# Substitutions in a nanobody against an archaeal fumarylacetoacetase-like protein

The target is a fumarylacetoacetase-like C-terminal domain-containing protein from Archaea.

Target sequence: MSLSWAVFRNYEGHAKEILGDVTDYPRFFLMPPSAIIEADSTGKNDVKLLAPDEHIDFEVEMVIRLGQDLLPEKMCVGIDTTNRTRQTLAKKEGWPWLEGKGFKGSGVLGTWTNWDSRPVEIGLIQNGQIKQQDSTKKMVHSVEKLLFHLKNWYDITPGDYLWTGTPEGVGPMKLGDSIECWMNNEDGEKISSLFATCV

Starting nanobody, numbered sequentially along the chain: EVQLVESGGGVVQPGGSLRLSCAASGFTFRLYVMYWYRQAAGIERELIASIFIGGGANYVDSVKGRFTISRDNSENTMYLQMNSLRAEDTGLYYCATLLGGKKGSSFVWGQGTLVTVSS

Modelled complex:
């Protein structure tokens, strides 16, 4: 049973756009295994908008799968689908974020590729417009730092996912939207793909 | 050198049909999502259809049911079959793809092919 460990506010641009600050050390929320959906071999993996009249944002992220040694084994591009209506209320009331982050199908994964420690580009196109595009070198807390803090306080398990945060440019999704996400290595080669229709 | 070359545009009456082609070279065509955009006079380019590497397609509402995007990976060519054409379909049609580079990813565009729907 694979848990998702997700860091929030790990890109300065995203923290500023939501009127918050980056954190002085990693802070995490969870997505349950039931929230995660895997792409097919071509990268097709639709986003299911369970409450389409509410404000539901895309958040493109690098996602890491931990190996048997609790080190990164695989990586992919993913969407940390966020019900912002419910998350905003939870923040105001001091409630848990599970309604906004851990709902059925909220963690949408692309195709897996082998981990290496070098920066990658991740991005998202909505309806033919680039909405997010940034390098993982912009992360405030490195993967190594994220794992150090996870191992120091929590019991992580082989096969768990690490969601490493989203860059600037999040925005609402609507039924029928066409979403493409990508992950490119430093040479510009595509190494992970995700193709979605919002349904 | 990456090149996208559109063809098949022309003048057609309302209700008519045209088939556009986009010949691609200089990159591994089968690994990339391909896009059709159109641009009417005085308006910015708009996406009208996209086709994934597995052949699945997305369409904007204004063309859904009338236009069909397809690809032939053996010929490095994408197509747009346009049926039941309307005056508002008039414009310059571009194919595009997103290609990566050392400075990040950016769209690569063809020069476009003109479609005129008039009586």
């Amino acid at each position: 049973m694979s848990l998702s460990w997700a860091v929030f506010r790990n890109y300065e641009g995203h923290a500023k756009e939501i009127l918050g600050d980056v954190t002085d050390y990693p802070r995490f929320f969870l997505m349950p295994p039931s929230a995660i959906i895997e792409a097919d071999s071509t990268g097709k993996n639709d986003v299911k908008l369970l409450a389409p009249d509410e404000h539901i944002d895309f958040e493109v992220e690098m996602v890491i799968r931990l190996g048997q040694d609790l080190l990164p084994e695989k990586m992919c591009v993913g969407i940390d689908t966020t019900n912002r209506t419910r998350q905003t209320l939870a923040k105001k009331e001091g409630w848990p974020w599970l309604e906004g982050k851990g709902f059925k199908g909220s963690g949408v994964l692309g195709t897996w590729t082998n981990w290496d420690s070098r920066p990658v580009e991740i991005g998202l196109i909505q309806n033919g417009q680039i909405k997010q595009q940034d390098s993982t070198k912009k992360m405030v807390h490195s993967v190594e730092k994220l794992l150090f803090h996870l191992k120091n306080w929590y019991d992580i398990t082989p096969g768990d996912y690490l969601w490493t945060g989203t860059p600037e440019g999040v925005g609402p999704m609507k039924l029928g939207d066409s979403i493409e996400c990508w992950m490119n290595n430093e040479d510009g080669e595509k190494i992970s793909s995700l193709f979605a229709t919002c349904v | 050198e990456v090149q996208l070359v559109e063809s098949g545009g022309g003048v057609v009456q309302p209700g008519g049909s045209l088939r556009l082609s986009c010949a691609a070279s200089g990159f591994t065509f089968r690994l990339y999502v391909m896009y059709w955009y159109r641009q009417a006079a005085g308006i910015e380019r708009e996406l009208i259809a996209s086709i994934f590497i597995g052949g699945g397609a997305n369409y904007v509402d204004s063309v859904k049911g009338r236009f069909t995007i397809s690809r032939d990976n053996s010929e490095n060519t994408m197509y747009l079959q346009m049926n039941s054409l309307r005056a508002e379909d008039t414009g310059l049609y571009y194919c595009a793809t997103l290609l990566g580079g050392k400075k990040g990813s950016s769209f690569v565009w063809g020069q476009g092919t003109l479609v005129t729907v008039s009586s």

All structures and all gains or losses in binding described here come from computation, and none has been checked by experiment.

## CDR1 and the flanking loops

The first mutant, V33Y, ranks far lower than the starting nanobody. In CDR1, V33 rests against target E180 and F195, whereas with tyrosine no reliable complex is predicted. The ring is probably too bulky for a space that suits valine. The starting design remains the parent, meaning the best design so far, from which each mutant is made and against which it is judged.

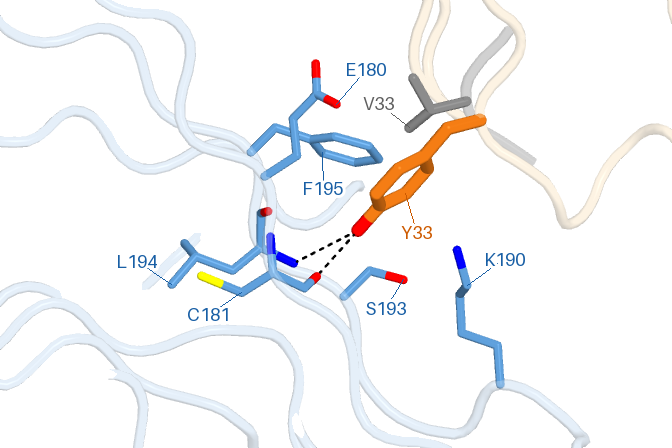
V33Y, with the old side chain in gray, the new one in orange, and target residues including E180 and F195 in blue. Throughout, dashed lines are the polar contacts of just the one model drawn; the text counts only contacts that most of the models share.

With N58S+F107I, computed binding goes down sharply. The parent's N58, in CDR2, hydrogen-bonds to target S178 and T197, while F107, in CDR3, covers target I125 and I130. The mutant has no dependable binding mode. Both substitutions shorten a contacting side chain, so either could be responsible.

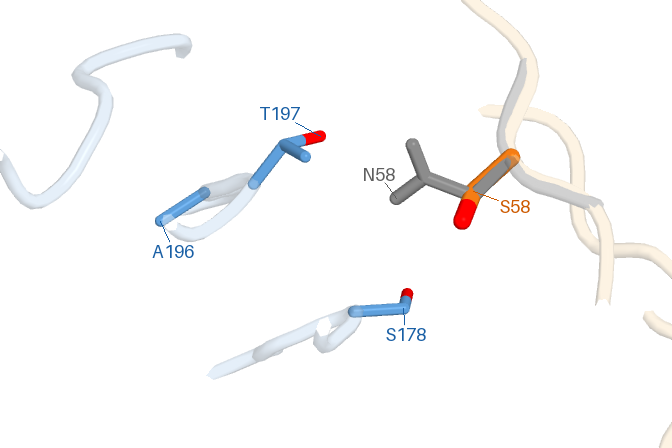
N58S overlaid on the parent's pose, beside target S178, A196 and T197.

F52L+S105Q is predicted to impair binding severely. F52 of CDR2 lies against target K44 and F195. S105 of CDR3 hydrogen-bonds to target E121 and Q133 through its backbone, and to target E121, W182 and N184 through its side chain. The mutant cannot be placed with confidence, perhaps because it lacks the ring or because glutamine crowds the serine's site.

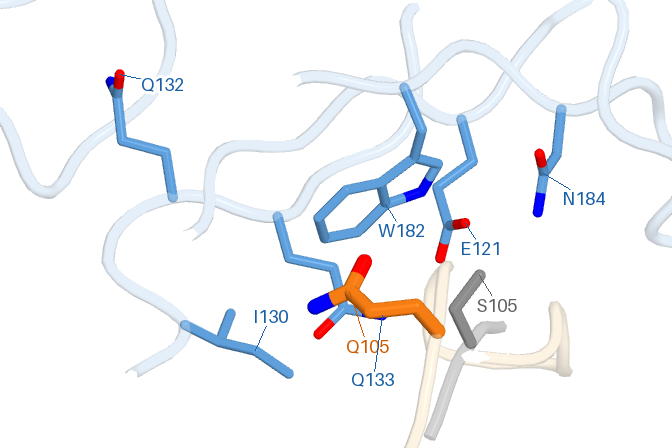
S105Q superimposed on the parent's pose, near target E121, Q133, W182 and N184.

Y35W makes the modelled interaction much weaker. The CDR1 tyrosine hydrogen-bonds to target E180, and no convincing complex emerges once it is replaced. Tryptophan is aromatic too, but it is wider and has no hydroxyl, which suggests that the shape or polar tip of tyrosine matters here.

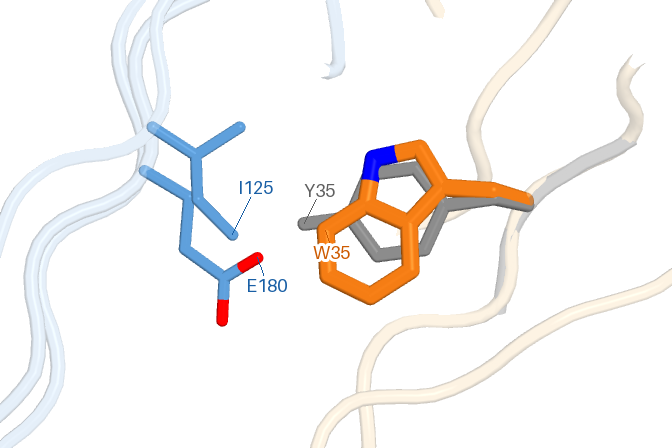
Y35W laid onto the parent's pose, with target I125 and E180.

## CDR2 at target F195 and CDR3 at target W182

I53P+G56A ranks higher and becomes the parent. In CDR2, P53 keeps the isoleucine's contact with target F195 but gives up target T42, and A56 grazes target K44 where glycine had no steady partner. Elsewhere, binder Y35 gains a contact with target G128, and binder F52 with target A196. Both substitutions restrict the backbone and may settle the loop in a useful shape, although this mutant cannot separate their effects.

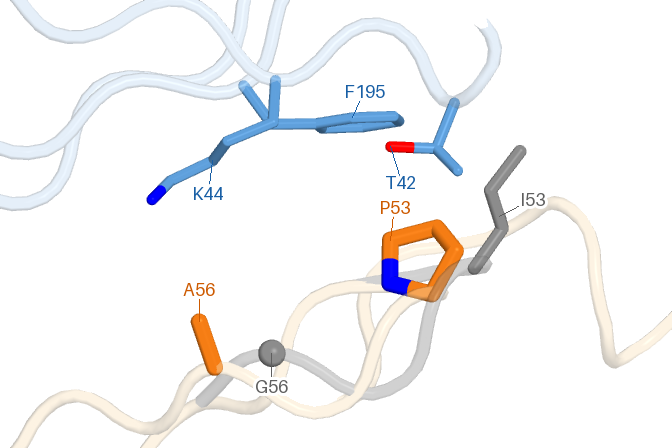
I53P+G56A beside target T42, K44 and F195.

Computed binding goes down with L98F+S105M. In CDR3, F98 meets the same target residues as leucine did: I125, I130 and W182. M105 lies against target W182 and N184, but of the serine's hydrogen bonds it keeps only the backbone bond to target Q133. Binder N58 also loses its bond to target S178, so the added bulk may shift the nanobody on the surface.

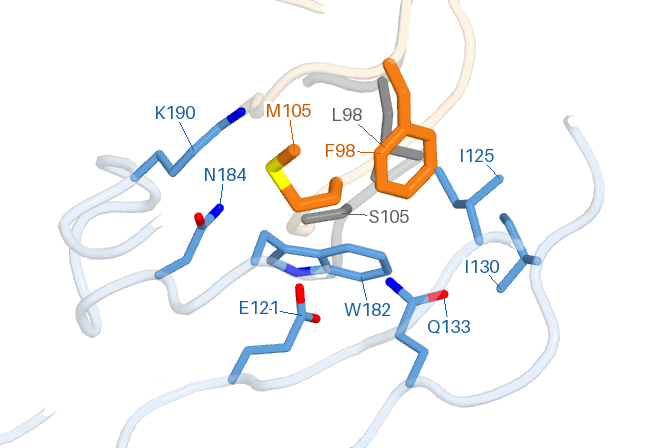
L98F+S105M among target I125, I130, Q133, W182 and N184.

P53L ranks far lower. Leucine still touches target F195, but the contacts that binder Y35 and F52 had gained disappear, as does that between binder L98 and target I130. Because A56 is unchanged, this mutant isolates the value of proline, which seems to lie in shaping the loop more than in supplying a hydrophobic contact.

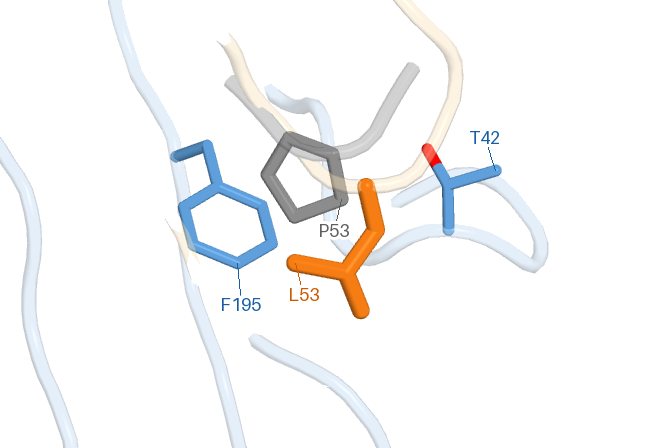
P53L next to target T42 and F195.

G104R+S106N is predicted to improve binding, and both CDR3 substitutions pass into the parent. Like the glycine before it, R104 only brushes target E121 and Q133. Position 106 has no steady contact before or after, and framework L47 loses touch with target G128. These contacts do not explain the gain, though attraction between the arginine and target E121 is one possibility.

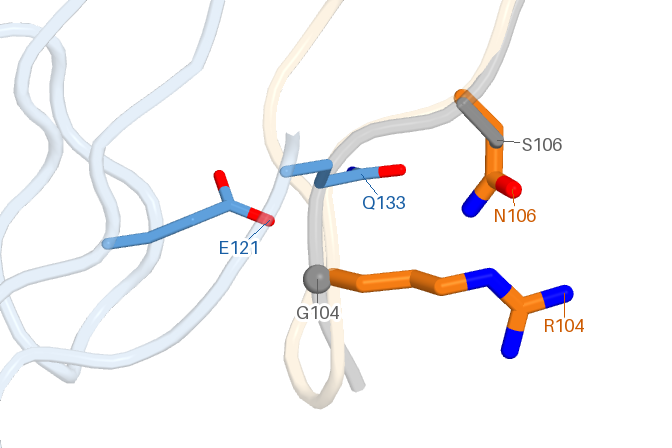
G104R+S106N with target E121 and Q133.

## The aromatic contacts and their neighbours

The modelled interaction gets much weaker with V33Y+S105K. No trustworthy pose remains to compare with the parent's, in which V33 meets target E180 and F195 and S105 sits against target W182. V33Y was already very damaging alone, so this mutant says little about lysine.

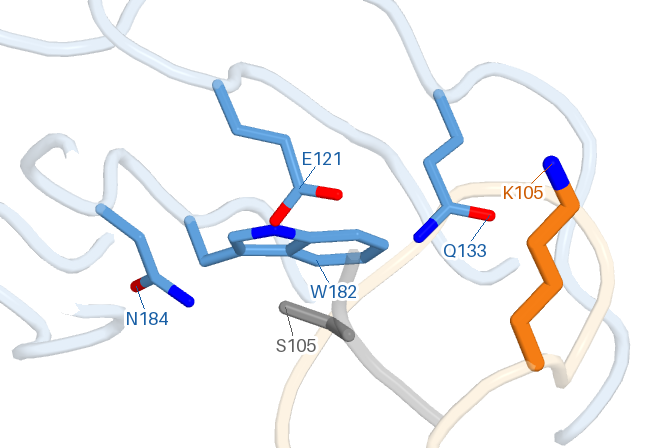
S105K overlaid on the parent's pose, near target E121, Q133, W182 and N184.

Y32G+Y35G sends computed binding steeply down. In the parent's CDR1, Y32 leans on target K190, while Y35 contacts target I125 and G128 and bonds to target E180. The glycine mutant finds no well-defined placement. It removes both rings and probably loosens the backbone as well.

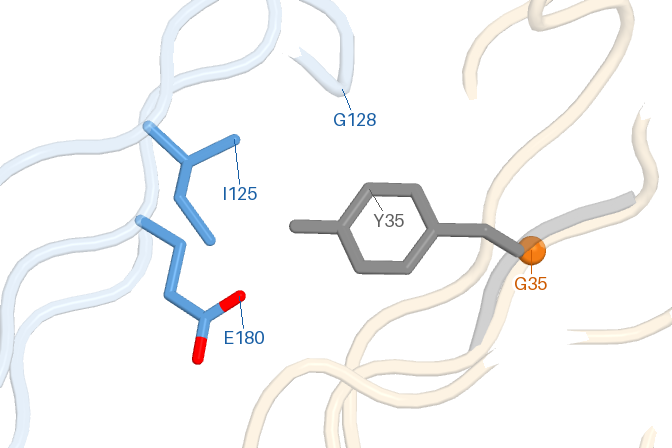
Y35G superimposed on the parent's pose, with target I125, G128 and E180.

F52L+P53T ranks far below the parent. Where F52 spans target K44, F195 and A196, leucine reaches only F195, which T53 now scarcely touches. Binder Y32, Y35 and L98 lose contacts too. As with P53L, a change in CDR2 appears to spread across the interface.

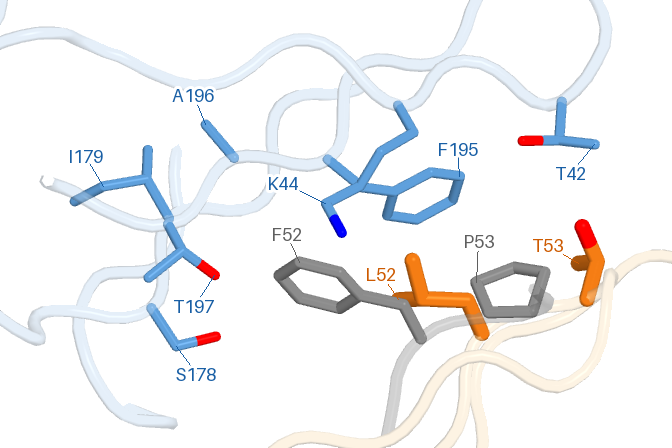
F52L+P53T with target residues including K44, F195 and A196.

L98I+S105L is predicted to impair binding. I98 retains target I125 and I130 but exchanges target W182 for G128. L105 makes nonpolar contact with target I125, Q133 and W182, yet keeps only the backbone hydrogen bond to Q133. Binder Y35 also loses its bond to target E180. The new packing, and a new backbone bond from binder L31 to target K190, apparently fail to compensate.

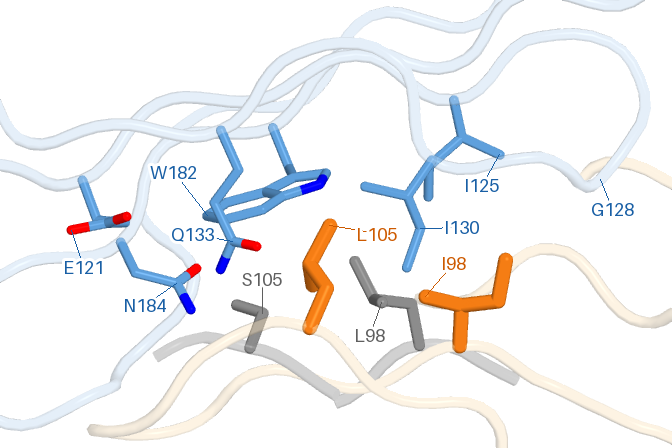
L98I+S105L among target I125, G128, I130, Q133 and W182.

With Y32H+F52I, the modelled interaction gets weaker. H32 only skims target K190, against which tyrosine rested, and I52 holds target K44 and F195 but loses A196. Each smaller side chain covers less of the target, so both may contribute.

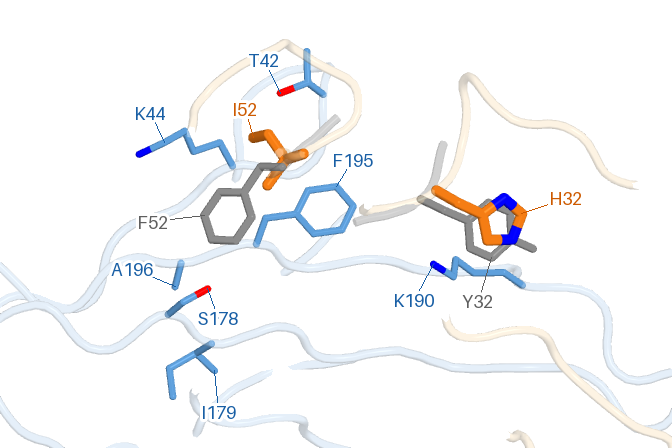
Y32H+F52I near target K44, K190, F195 and A196.

## The CDR3 site at target Q133

F52L+S105Q, now made in the current parent, again ranks far lower. The parent's F52 reaches target K44, F195 and A196, and its S105 bonds to target E121, Q133, W182 and N184, but the mutant has no reliable pose. The substitutions acquired in the meantime do not rescue this pair.

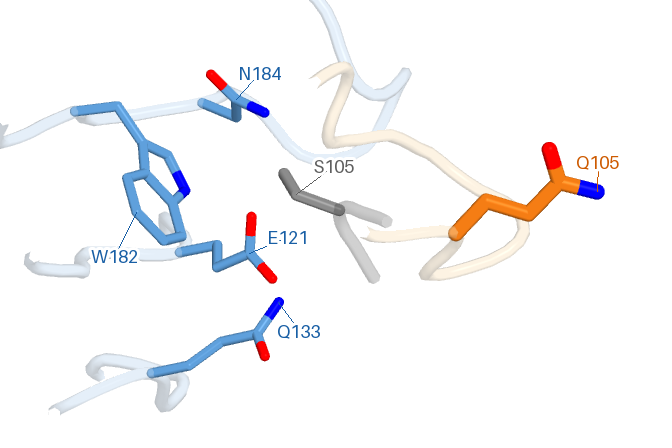
S105Q laid onto the parent's pose, beside target E121, Q133, W182 and N184.

Computed binding goes up with S105A, which is carried forward. Alanine keeps the backbone hydrogen bonds to target E121 and Q133 and still fits against target W182, while the side-chain hydrogen bonds are gone. The serine hydroxyl is thus dispensable in the model, perhaps because its bonds do not repay the cost of shedding water. Small size appears to matter more than polarity here, since every mutant with a larger residue ranks lower, though each also carries a second substitution.

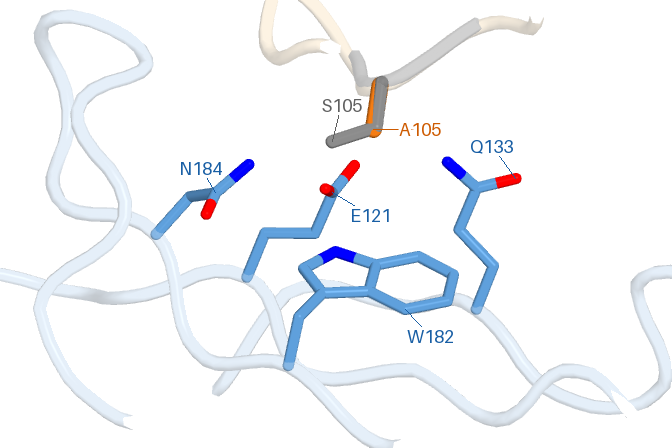
S105A with target E121, Q133, W182 and N184.

V33K+R104S ranks lower and is not kept. K33 preserves the valine's contacts with target E180 and F195 and adds a hydrogen bond to target S178. In this parent R104 lies along target Q133 and hydrogen-bonds to it, whereas S104 makes only glancing contact with target E121 and Q133. The decline could reflect the loss of arginine, the cost of confining a lysine, or both.

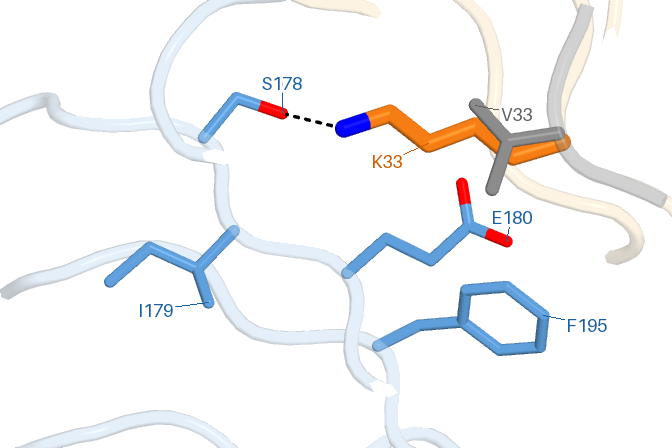
V33K beside target S178, I179, E180 and F195.

## The interface as a whole

The best design carries I53P+G56A+G104R+S105A+S106N. It ranks far higher than the starting nanobody, and its interface is predicted with confidence.

Final sequence: EVQLVESGGGVVQPGGSLRLSCAASGFTFRLYVMYWYRQAAGIERELIASIFPGGAANYVDSVKGRFTISRDNSENTMYLQMNSLRAEDTGLYYCATLLGGKKRANFVWGQGTLVTVSS

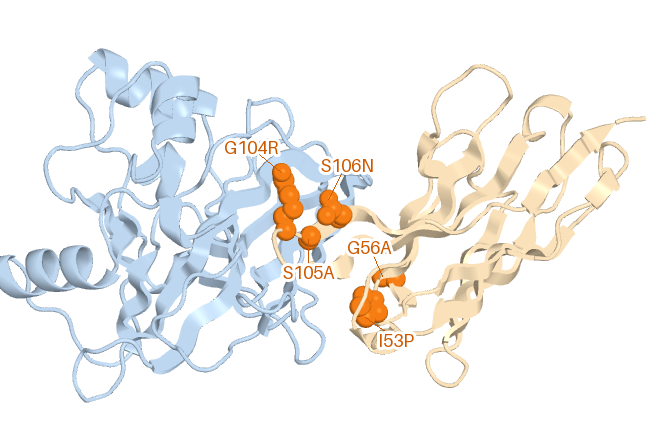
The final complex, with the target in pale blue, the nanobody in pale orange, and the side chains that differ from the start as orange spheres.

Against this target, the predictions favor a compact valine at binder position 33, beside target E180 and F195, and a tyrosine at 35 that can bond to that glutamate. In CDR2 they favor phenylalanine at 52 followed by proline at 53, both against target F195. In CDR3 they favor alanine at 105, which fits against target W182 while its backbone bonds to target E121 and Q133. Binder R104, which reaches target Q133, is supported only as part of a pair, as are A56 and N106.

The favored design also keeps hydrophobic L98 and F107 over the patch formed by target I125, I130 and W182, along with Y32 against target K190. Hydrogen bonds run from binder N58 to target S178 and from framework Y37 to the backbone of target G128.

The predictions most clearly disfavor tyrosine at 33, tryptophan at 35 and leucine at 53, each tested alone. On the less direct evidence of paired substitutions, they also disfavor removing the rings at 32, 35 and 52 or placing a long side chain at 105.